Reading substitutions in a nanobody against a Listeria regulator

The target is a Crp/Fnr family transcriptional regulator from Listeria, possibly a single domain of it: MYSKDTLEIFSSNKNIIKMLKKEIKFNSYTHQERIKKGDRVELRSSYNEYVYLVTSGYMKYNHDLNYTDQYQFLISPGDIATLRLYDEMSTNRPACIALTDVVWWKIDFNFFKNVMLAEDPKNIILTYHMEVSRDKLYTNYLQNLLNSKQRVLLCILMFLDKGFHKSDNIIELPNFISYPLLAEFSSTSKTYTSDILSDLRKSEILVSTSKPWIITDVKKFMNIIEDEGVPKLY

The starting nanobody, numbered sequentially along its chain, is: EVQLVESGGGLVQPGGSLRLSCTASGMDLEYYTTGWYRQAPGNQRELAATITTYDEIYYADSVKGRFTISRDKNTVYLQMNSLKPEDTAVYYCHLAYKGRGLRRNHYWGQGTQVTVSS

Predicted structure:
């Protein structure tokens, strides 16, 4: 049983990069890329060619199972954007869509694997990042058990956790949030999502007249989360 | 087990400088979001400066250009130049990290007083 701090530090992007930098061939197989807001990065469906370590910015991850780009979870700084160990089904065309400008490390998969075999023979890093992925999938499962209001509030709670603390009770939400994105992430209509946001503004909890959106009374928002029975996952 | 020990506060005249330090024993601060908040009398505790685990730095508009945050392995610093009376506050060291699961954890120091007056 690993302590929380030890597991996260060992599995961090900083530590992964430190391990890779021990190799003379680091610059041949690893480089930073910038992804512009709105860009779509299509992932190869049949094999892992690269590992992507996100250092700044946010993306949404889409699975496209012969449908439109509907299904998402958030990719945050510190995440591995994708790490696939097997061929995907031919109908699955995953992509990452940048919600902000993004910087990531693009690492040759075989180089990554060979360094990890030497530096992390117990696969602690891979296991940690698979657990992060499992937690995201569990959150998506829980949304199927929630009503529309609860789903919208849960998504706002996720963005609040990613937010910038202006004070003890005031948090600036990430710049990329919008009511269409919130509707998308919560699988809720734009109209109903807008109604919930309007209620929060009337309660003097949300200021959304310009970006960034601000939760001006976090304590009051958290009381609504509790009263509505929203799981406090964030 | 986490102890955040702040130092460097005091009384200074307008236009002066102070350097705050916060030592986190047994921790490597490169793996944590660290920063400084301040609380003037009658106000909420507000952010002054922060540096993320990915070396992204943010300053409040009121201190931008005058304050500089930096860190080494165990210590986060706040260099405060061109101090004004409105900078008078208790300054708190802050440490945050993404805990296991989806929720972040926060730790605070006890605070150090900065007073800017003639």
């Amino acid at each position: 049983m690993y302590s929380k701090d030890t597991l996260e530090i060992f599995s961090s992007n900083k530590n992964i990069i430190k391990m890779l930098k021990k190799e003379i061939k680091f610059n041949s197989y690893t480089h930073q890329e910038r992804i512009k807001k709105g860009d779509r990065v299509e992932l190869r469906s049949s094999y892992n060619e690269y590992v992507y370590l996100v250092t700044s910015g946010y993306m949404k991850y889409n699975h496209d199972l012969n449908y439109t780009d509907q299904y998402q979870f958030l990719i945050s700084p510190g995440d591995i954007a994708t790490l696939r160990l097997y061929d995907e089904m031919s109908t699955n065309r995953p992509a990452c869509i940048a919600l902000t400008d993004v910087v990531w490390w693009k690492i040759d998969f075989n180089f990554f694997k060979n360094v990890m075999l030497a530096e992390d023979p117990k696969n602690i890093i891979l296991t940690y990042h698979m657990e992060v992925s499992r937690d995201k999938l569990y959150t998506n499962y829980l949304q199927n058990l929630l009503n529309s209001k609860q789903r919208v509030l849960l998504c706002i709670l996720m963005f609040l956790d990613k937010g910038f603390h202006k004070s003890d009770n005031i948090i600036e939400l990430p710049n990329f949030i919008s009511y269409p994105l919130l509707a998308e992430f919560s699988s809720t209509s734009k109209t109903y999502t807008s109604d919930i946001l309007s209620d929060l503004r009337k309660s003097e909890i949300l200021v959304s007249t310009s970006k960034p959106w601000i939760i001006t009374d976090v304590k009051k928002f958290m009381n609504i989360i509790e009263d509505e029975g929203v799981p406090k996952l964030y | 087990e986490v102890q955040l020990v702040e130092s460097g506060g005091g009384l200074v005249q307008p236009g002066g400088s102070l350097r705050l330090s916060c030592t986190a024993s047994g921790m490597d601060l490169e793996y944590y979001t660290t920063g400084w908040y301040r609380q003037a009398p009658g106000n909420q505790r507000e952010l002054a400066a922060t540096i993320t685990t990915y070396d992204e730095i943010y300053y409040a508009d009121s201190v931008k250009g005058r304050f500089t945050i930096s860190r080494d392995k165990n210590t986060v610093y706040l260099q405060m130049n061109s101090l004004k009376p409105e900078d008078t506050a208790v300054y708190y060291c802050h440490l945050a990290y993404k805990g296991r699961g989806l929720r972040r954890n926060h730790y605070w120091g006890q605070g150090t007083q900065v007073t800017v007056s003639s």

Every structure and every effect on binding described here comes from computation, not measurement.

In round 1, what happens with Y54P in CDR2 plus G99F and L102F in CDR3? Prediction: the design ranks far lower, and the start remains the incumbent, the best design so far. Binder Y54 had rested against target T55 and P77 and hydrogen-bonded to the G78 backbone, while binder L102 lay against target D135 and Y234. The variant cannot be placed reliably. Proline restricts the backbone and replacing glycine adds bulk, so either might distort a loop, but no single cause is isolated.

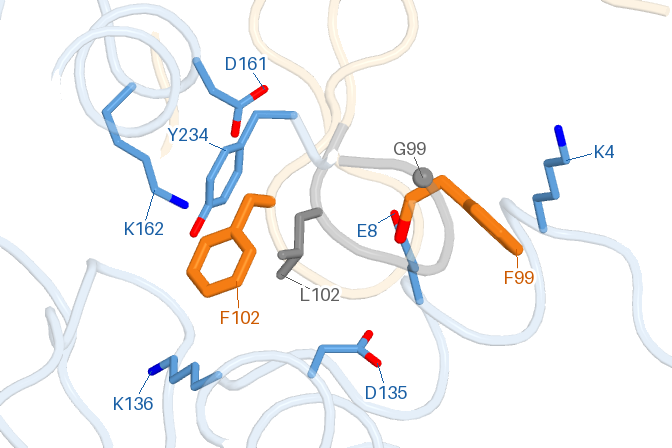
L102F and G99F near target E8, D135 and Y234, with old side chains gray, new ones orange and target residues blue. Here and below, any dashes link polar atoms that lie close in one sampled model; some don't hold up in repeat predictions, and the text doesn't count them.

Round 2 tries H106Q in CDR3; how does it compare? Prediction: the ranking is essentially unchanged, and the incumbent stays. The histidine lay against target H165, whereas glutamine finds no lasting partner. Binder R104 settles against H165 instead, which may compensate.

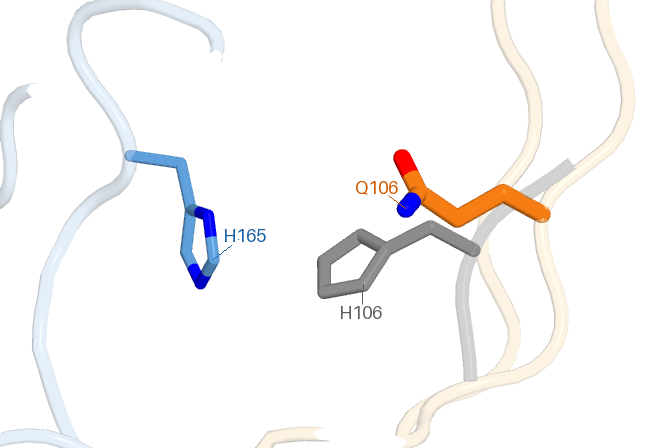
H106Q beside target H165.

What does R104H, also in CDR3, do in round 3? Prediction: the design ranks about level and is not adopted. Arginine packed against target D161 and hydrogen-bonded to the backbone at D161 and G163, while the shorter histidine only grazes D161. Those bonds apparently contribute little in this design.

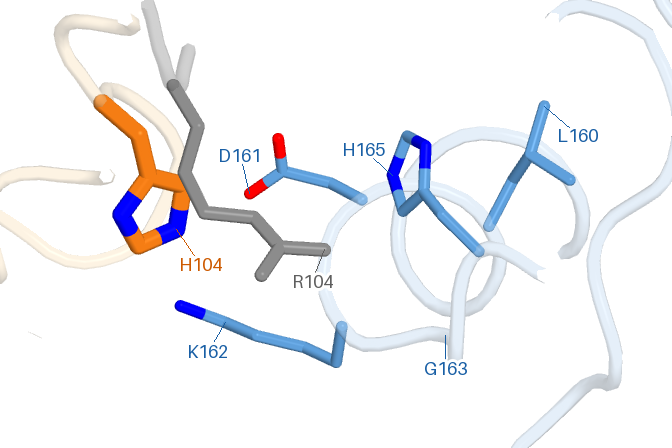
R104H near target D161 and G163.

Round 4 combines Y54H in CDR2 with Y97F and N105T in CDR3; where does it rank? Prediction: higher, making it the incumbent. Binder H54 packs against target T55 and hydrogen-bonds to its backbone, in place of tyrosine's bond to G78. Binder F97 gives up a hydrogen bond to target D5 but adds I9 to its packing against D5 and E8, and a nonpolar ring plausibly suits that isoleucine. Binder residue 105 is marginal before and after. The credit belongs to the set.

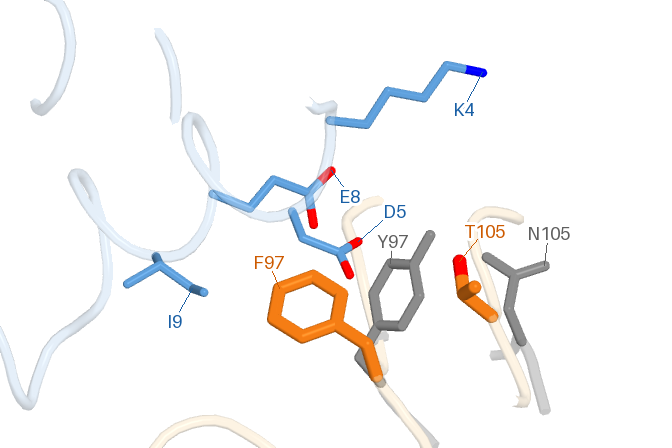
Y97F and N105T beside target K4, D5, E8 and I9.

How does H106Q fare on this incumbent in round 5? Prediction: it stabilizes the modelled complex and is kept. Here the histidine has no lasting contact to give up, and glutamine's amide hydrogen-bonds to target D168. Binder D28 also gains a salt bridge to target K18, although binder R45 loses its bonds to D168. The contrast with round 2 suggests that a substitution's value depends on the design around it.

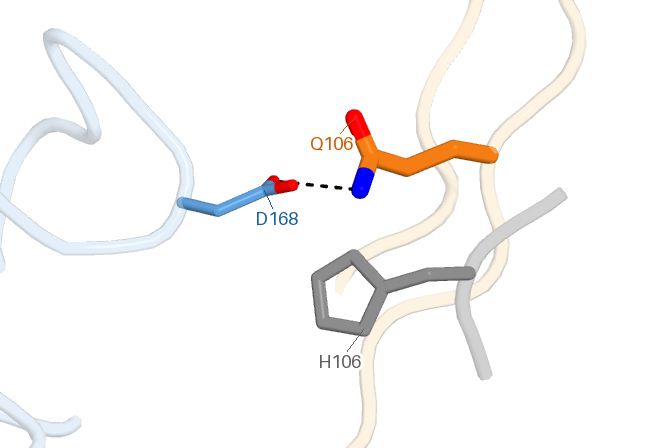
H106Q beside target D168.

In round 6, what follows from G101N in CDR3? Prediction: the design ranks lower, so glycine stays. Both residues hydrogen-bond to target D161 through their backbone, but with asparagine, binder R100 loses its hold on target E8 and binder Q106 its bond to D168. Glycine may permit a loop shape that positions other residues well.

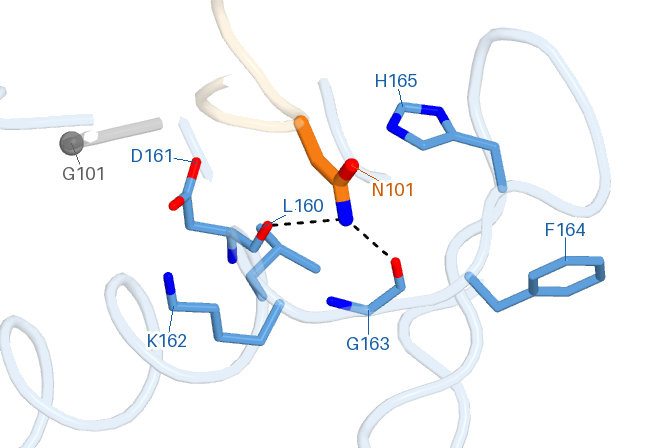
G101N near target D161, with the old binder overlaid on the new pose.

Round 7 brings Y31R in CDR1 with F97L and L102I in CDR3; what is the effect? Prediction: the trio strongly destabilizes the complex and is discarded. Binder Y31 had lain against target I9 and K14 and hydrogen-bonded to K18, F97 had covered D5, E8 and I9, and L102 had nestled against L160, D161 and M222. No dependable pose emerges. Removing aromatic rings from around I9 and putting arginine near lysines are plausible causes that this round cannot separate.

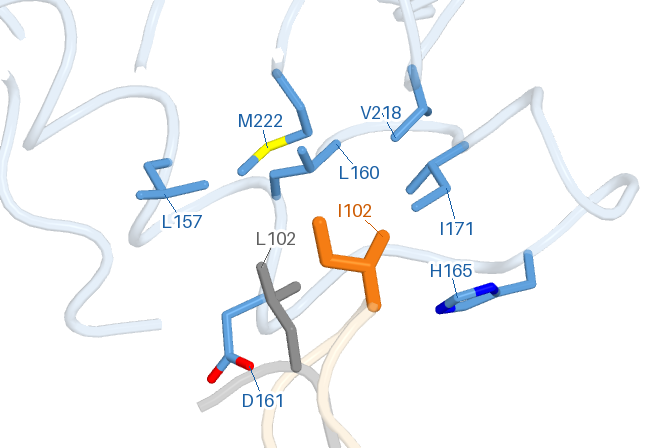
L102I among target L157, L160, D161 and M222.

What about D28E in CDR1 and T53Q in CDR2, in round 8? Prediction: the pair ranks higher, and both are carried forward. Binder residue 28 keeps its salt bridge to target K18, and residue 53 keeps its backbone hydrogen bond to target K14. The new contact is a salt bridge from binder D55 to K14, so the benefit may be indirect, through better placement of acidic groups beside these lysines.

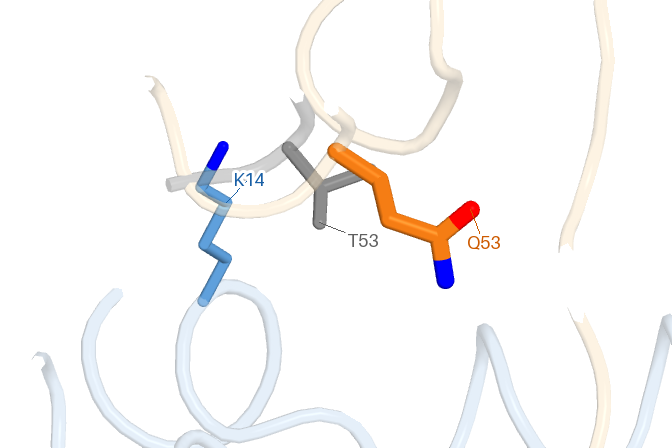
T53Q beside target K14.

Round 9 makes T52I in CDR2 with F97Y and R103H in CDR3; how does it do? Prediction: it ranks below the incumbent and is dropped. Binder residue 52 still packs against target F164, and Y97 keeps the ring's packing while adding a hydrogen bond to target E8. Histidine, however, loses the salt bridges that binder R103 made with target D5 and E8. Giving up positive charge beside this acidic helix is the likeliest cost, though it is not tested alone.

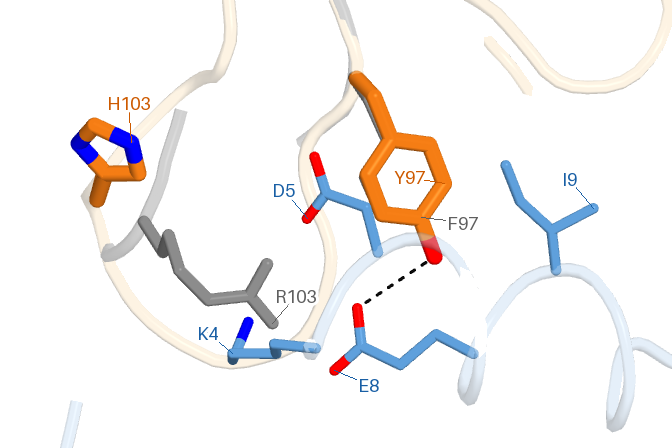
F97Y and R103H beside target K4, D5, E8 and I9.

In round 10, what comes of L29I in CDR1, I57L in CDR2 and L102M in CDR3? Prediction: together they stabilize the modelled complex, giving a new incumbent. Binder residues 29 and 57 have no lasting target contact before or after. Leucine 102 lay against target L160, D161 and M222, whereas methionine reaches L157, D161 and L233, and its flexible, unbranched chain may fit this largely hydrophobic patch better. Binder Y58 also gains packing and a hydrogen bond with target E172, so methionine cannot take sole credit.

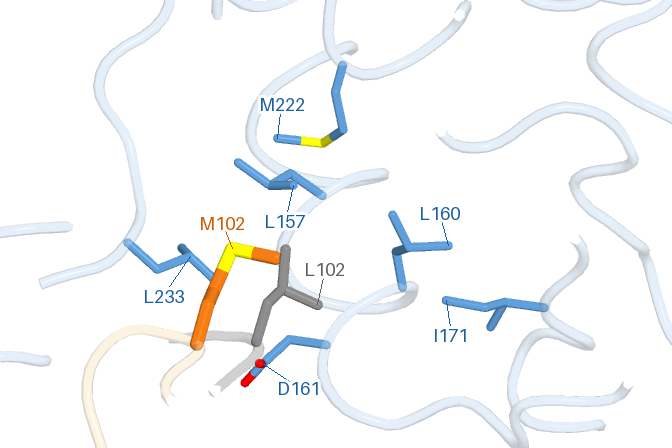
L102M among target L157, L160, D161, M222 and L233.

Round 11 joins Q53K and H54Y in CDR2 to K98N in CDR3; which way does the ranking move? Prediction: lower, and the incumbent stands. Binder residue 53 keeps its backbone bond to target K14, and either ring at 54 packs against target P77 and bonds to its backbone. Binder N98 touches target H165 but lacks lysine's salt bridge to D161, and binder L47 loses its backbone pairing with target K166. These losses, or the new lysine near K14, could explain the decline.

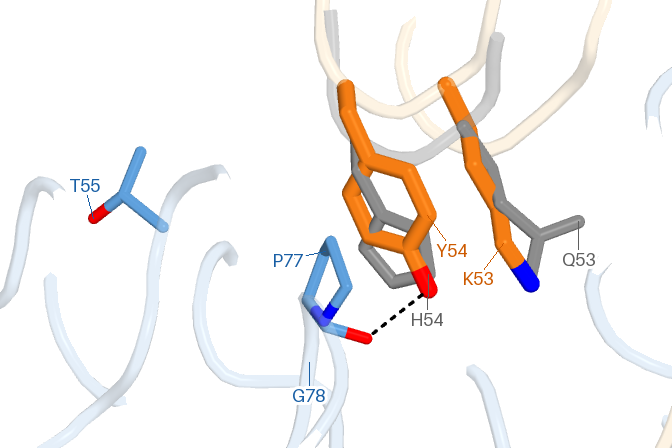
H54Y and Q53K with target T55, P77 and G78.

What does Y58D in CDR2 do in round 12? Prediction: this lone substitution greatly destabilizes the complex, so tyrosine stays. Its ring lay against target F164 and E172 and its hydroxyl bonded to E172. Aspartate still touches F164 but puts a negative charge beside the glutamate. Repulsion and lost aromatic surface probably both matter.

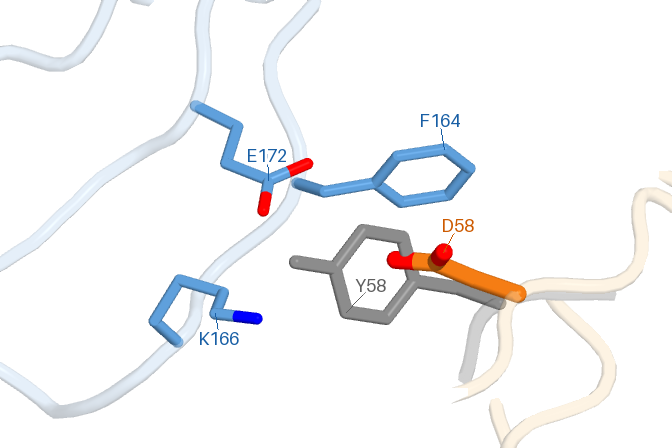
Y58D near target F164, K166 and E172.

Round 13 pairs Y32F in CDR1 with R100N in CDR3; what results? Prediction: the design ranks far lower and is set aside. Binder Y32 packed against target I9, which phenylalanine only brushes. Binder R100 lay along target E8 and Y128 and formed salt bridges with E131 and D135. The short, neutral asparagine manages only a hydrogen bond to D135 and the existing backbone bond to E8. Losing arginine's reach and charge seems the larger cost, although Y32F may contribute.

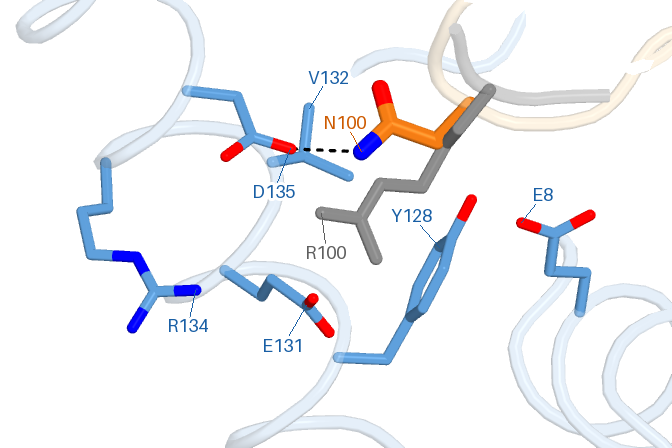
R100N near target E8, Y128, E131 and D135.

In round 14, how do F97W, G99R and R103Y act together in CDR3? Prediction: they markedly destabilize the complex, and none is kept. Binder W97 hydrogen-bonds to target E8 but loses phenylalanine's contact with I9. Binder R99 forms a salt bridge with E8, which glycine scarcely touched, but sits near the positive target K4. Binder Y103 lies against target H165, leaving arginine's bridges to D5 and E8 unmade, and binder R100 also leaves E8. The added bulk may force the loop to rearrange.

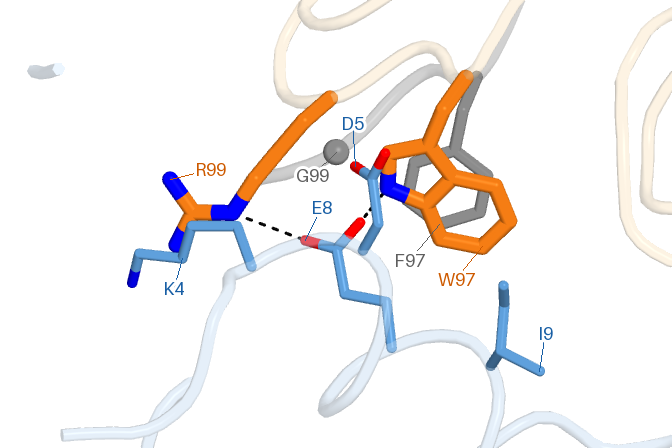
F97W and G99R beside target K4, D5, E8 and I9.

What happens with F97M alone, in CDR3, in round 15? Prediction: it ranks lower, and phenylalanine is retained. Methionine touches the same target residues, D5, E8 and I9, so the contacts do not readily explain the drop. A flat, rigid ring may cover this helix better than a flexible chain.

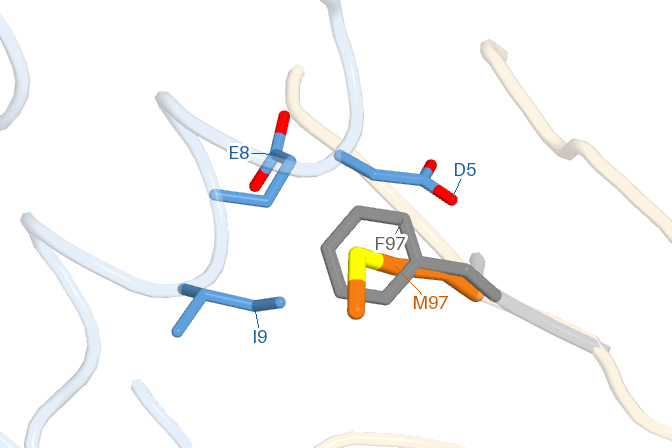
F97M beside target D5, E8 and I9.

The best design overall is the round 10 incumbent, which ranks far higher than the start and has a confidently predicted interface. It carries D28E, L29I, T53Q, Y54H, I57L, Y97F, L102M, N105T and H106Q: EVQLVESGGGLVQPGGSLRLSCTASGMEIEYYTTGWYRQAPGNQRELAATITQHDELYYADSVKGRFTISRDKNTVYLQMNSLKPEDTAVYYCHLAFKGRGMRRTQYWGQGTQVTVSS

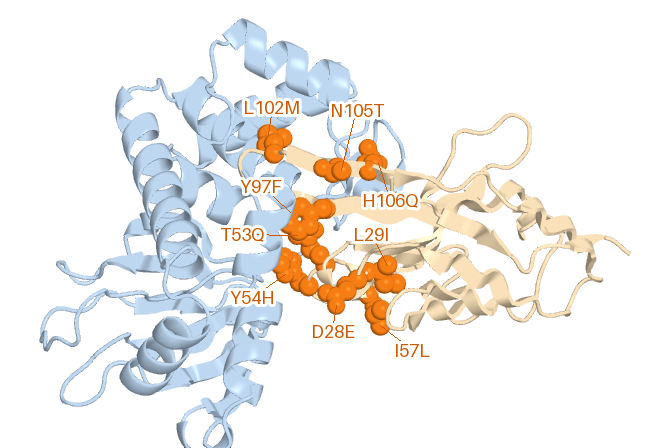
The whole final complex, with the target pale blue, the binder pale orange and side chains that differ from the start as orange spheres.

What does this target want from a binder? The predictions favor aromatic side chains at binder 31, 32 and 97 around target I9, with phenylalanine preferred at 97, and tyrosine at binder 58 against target F164 and E172. They favor long, positive CDR3 side chains facing the target's acids: K98 at D161, R100 at E131 and D135, and R103 at D5 and E8. Target K14 and K18 are met by the opposite charge, binder D55 and E30. A flexible hydrophobic residue at binder 102 suits target L157 and L233, while the framework adds backbone pairing between binder L47 and target K166.

The predictions argue most directly against an acid at binder 58, methionine in place of the ring at 97, and asparagine in place of glycine 101. From combined substitutions, and so less certainly, they also disfavor bulk at binder 99 and removing the positive charge at 98, 100 or 103.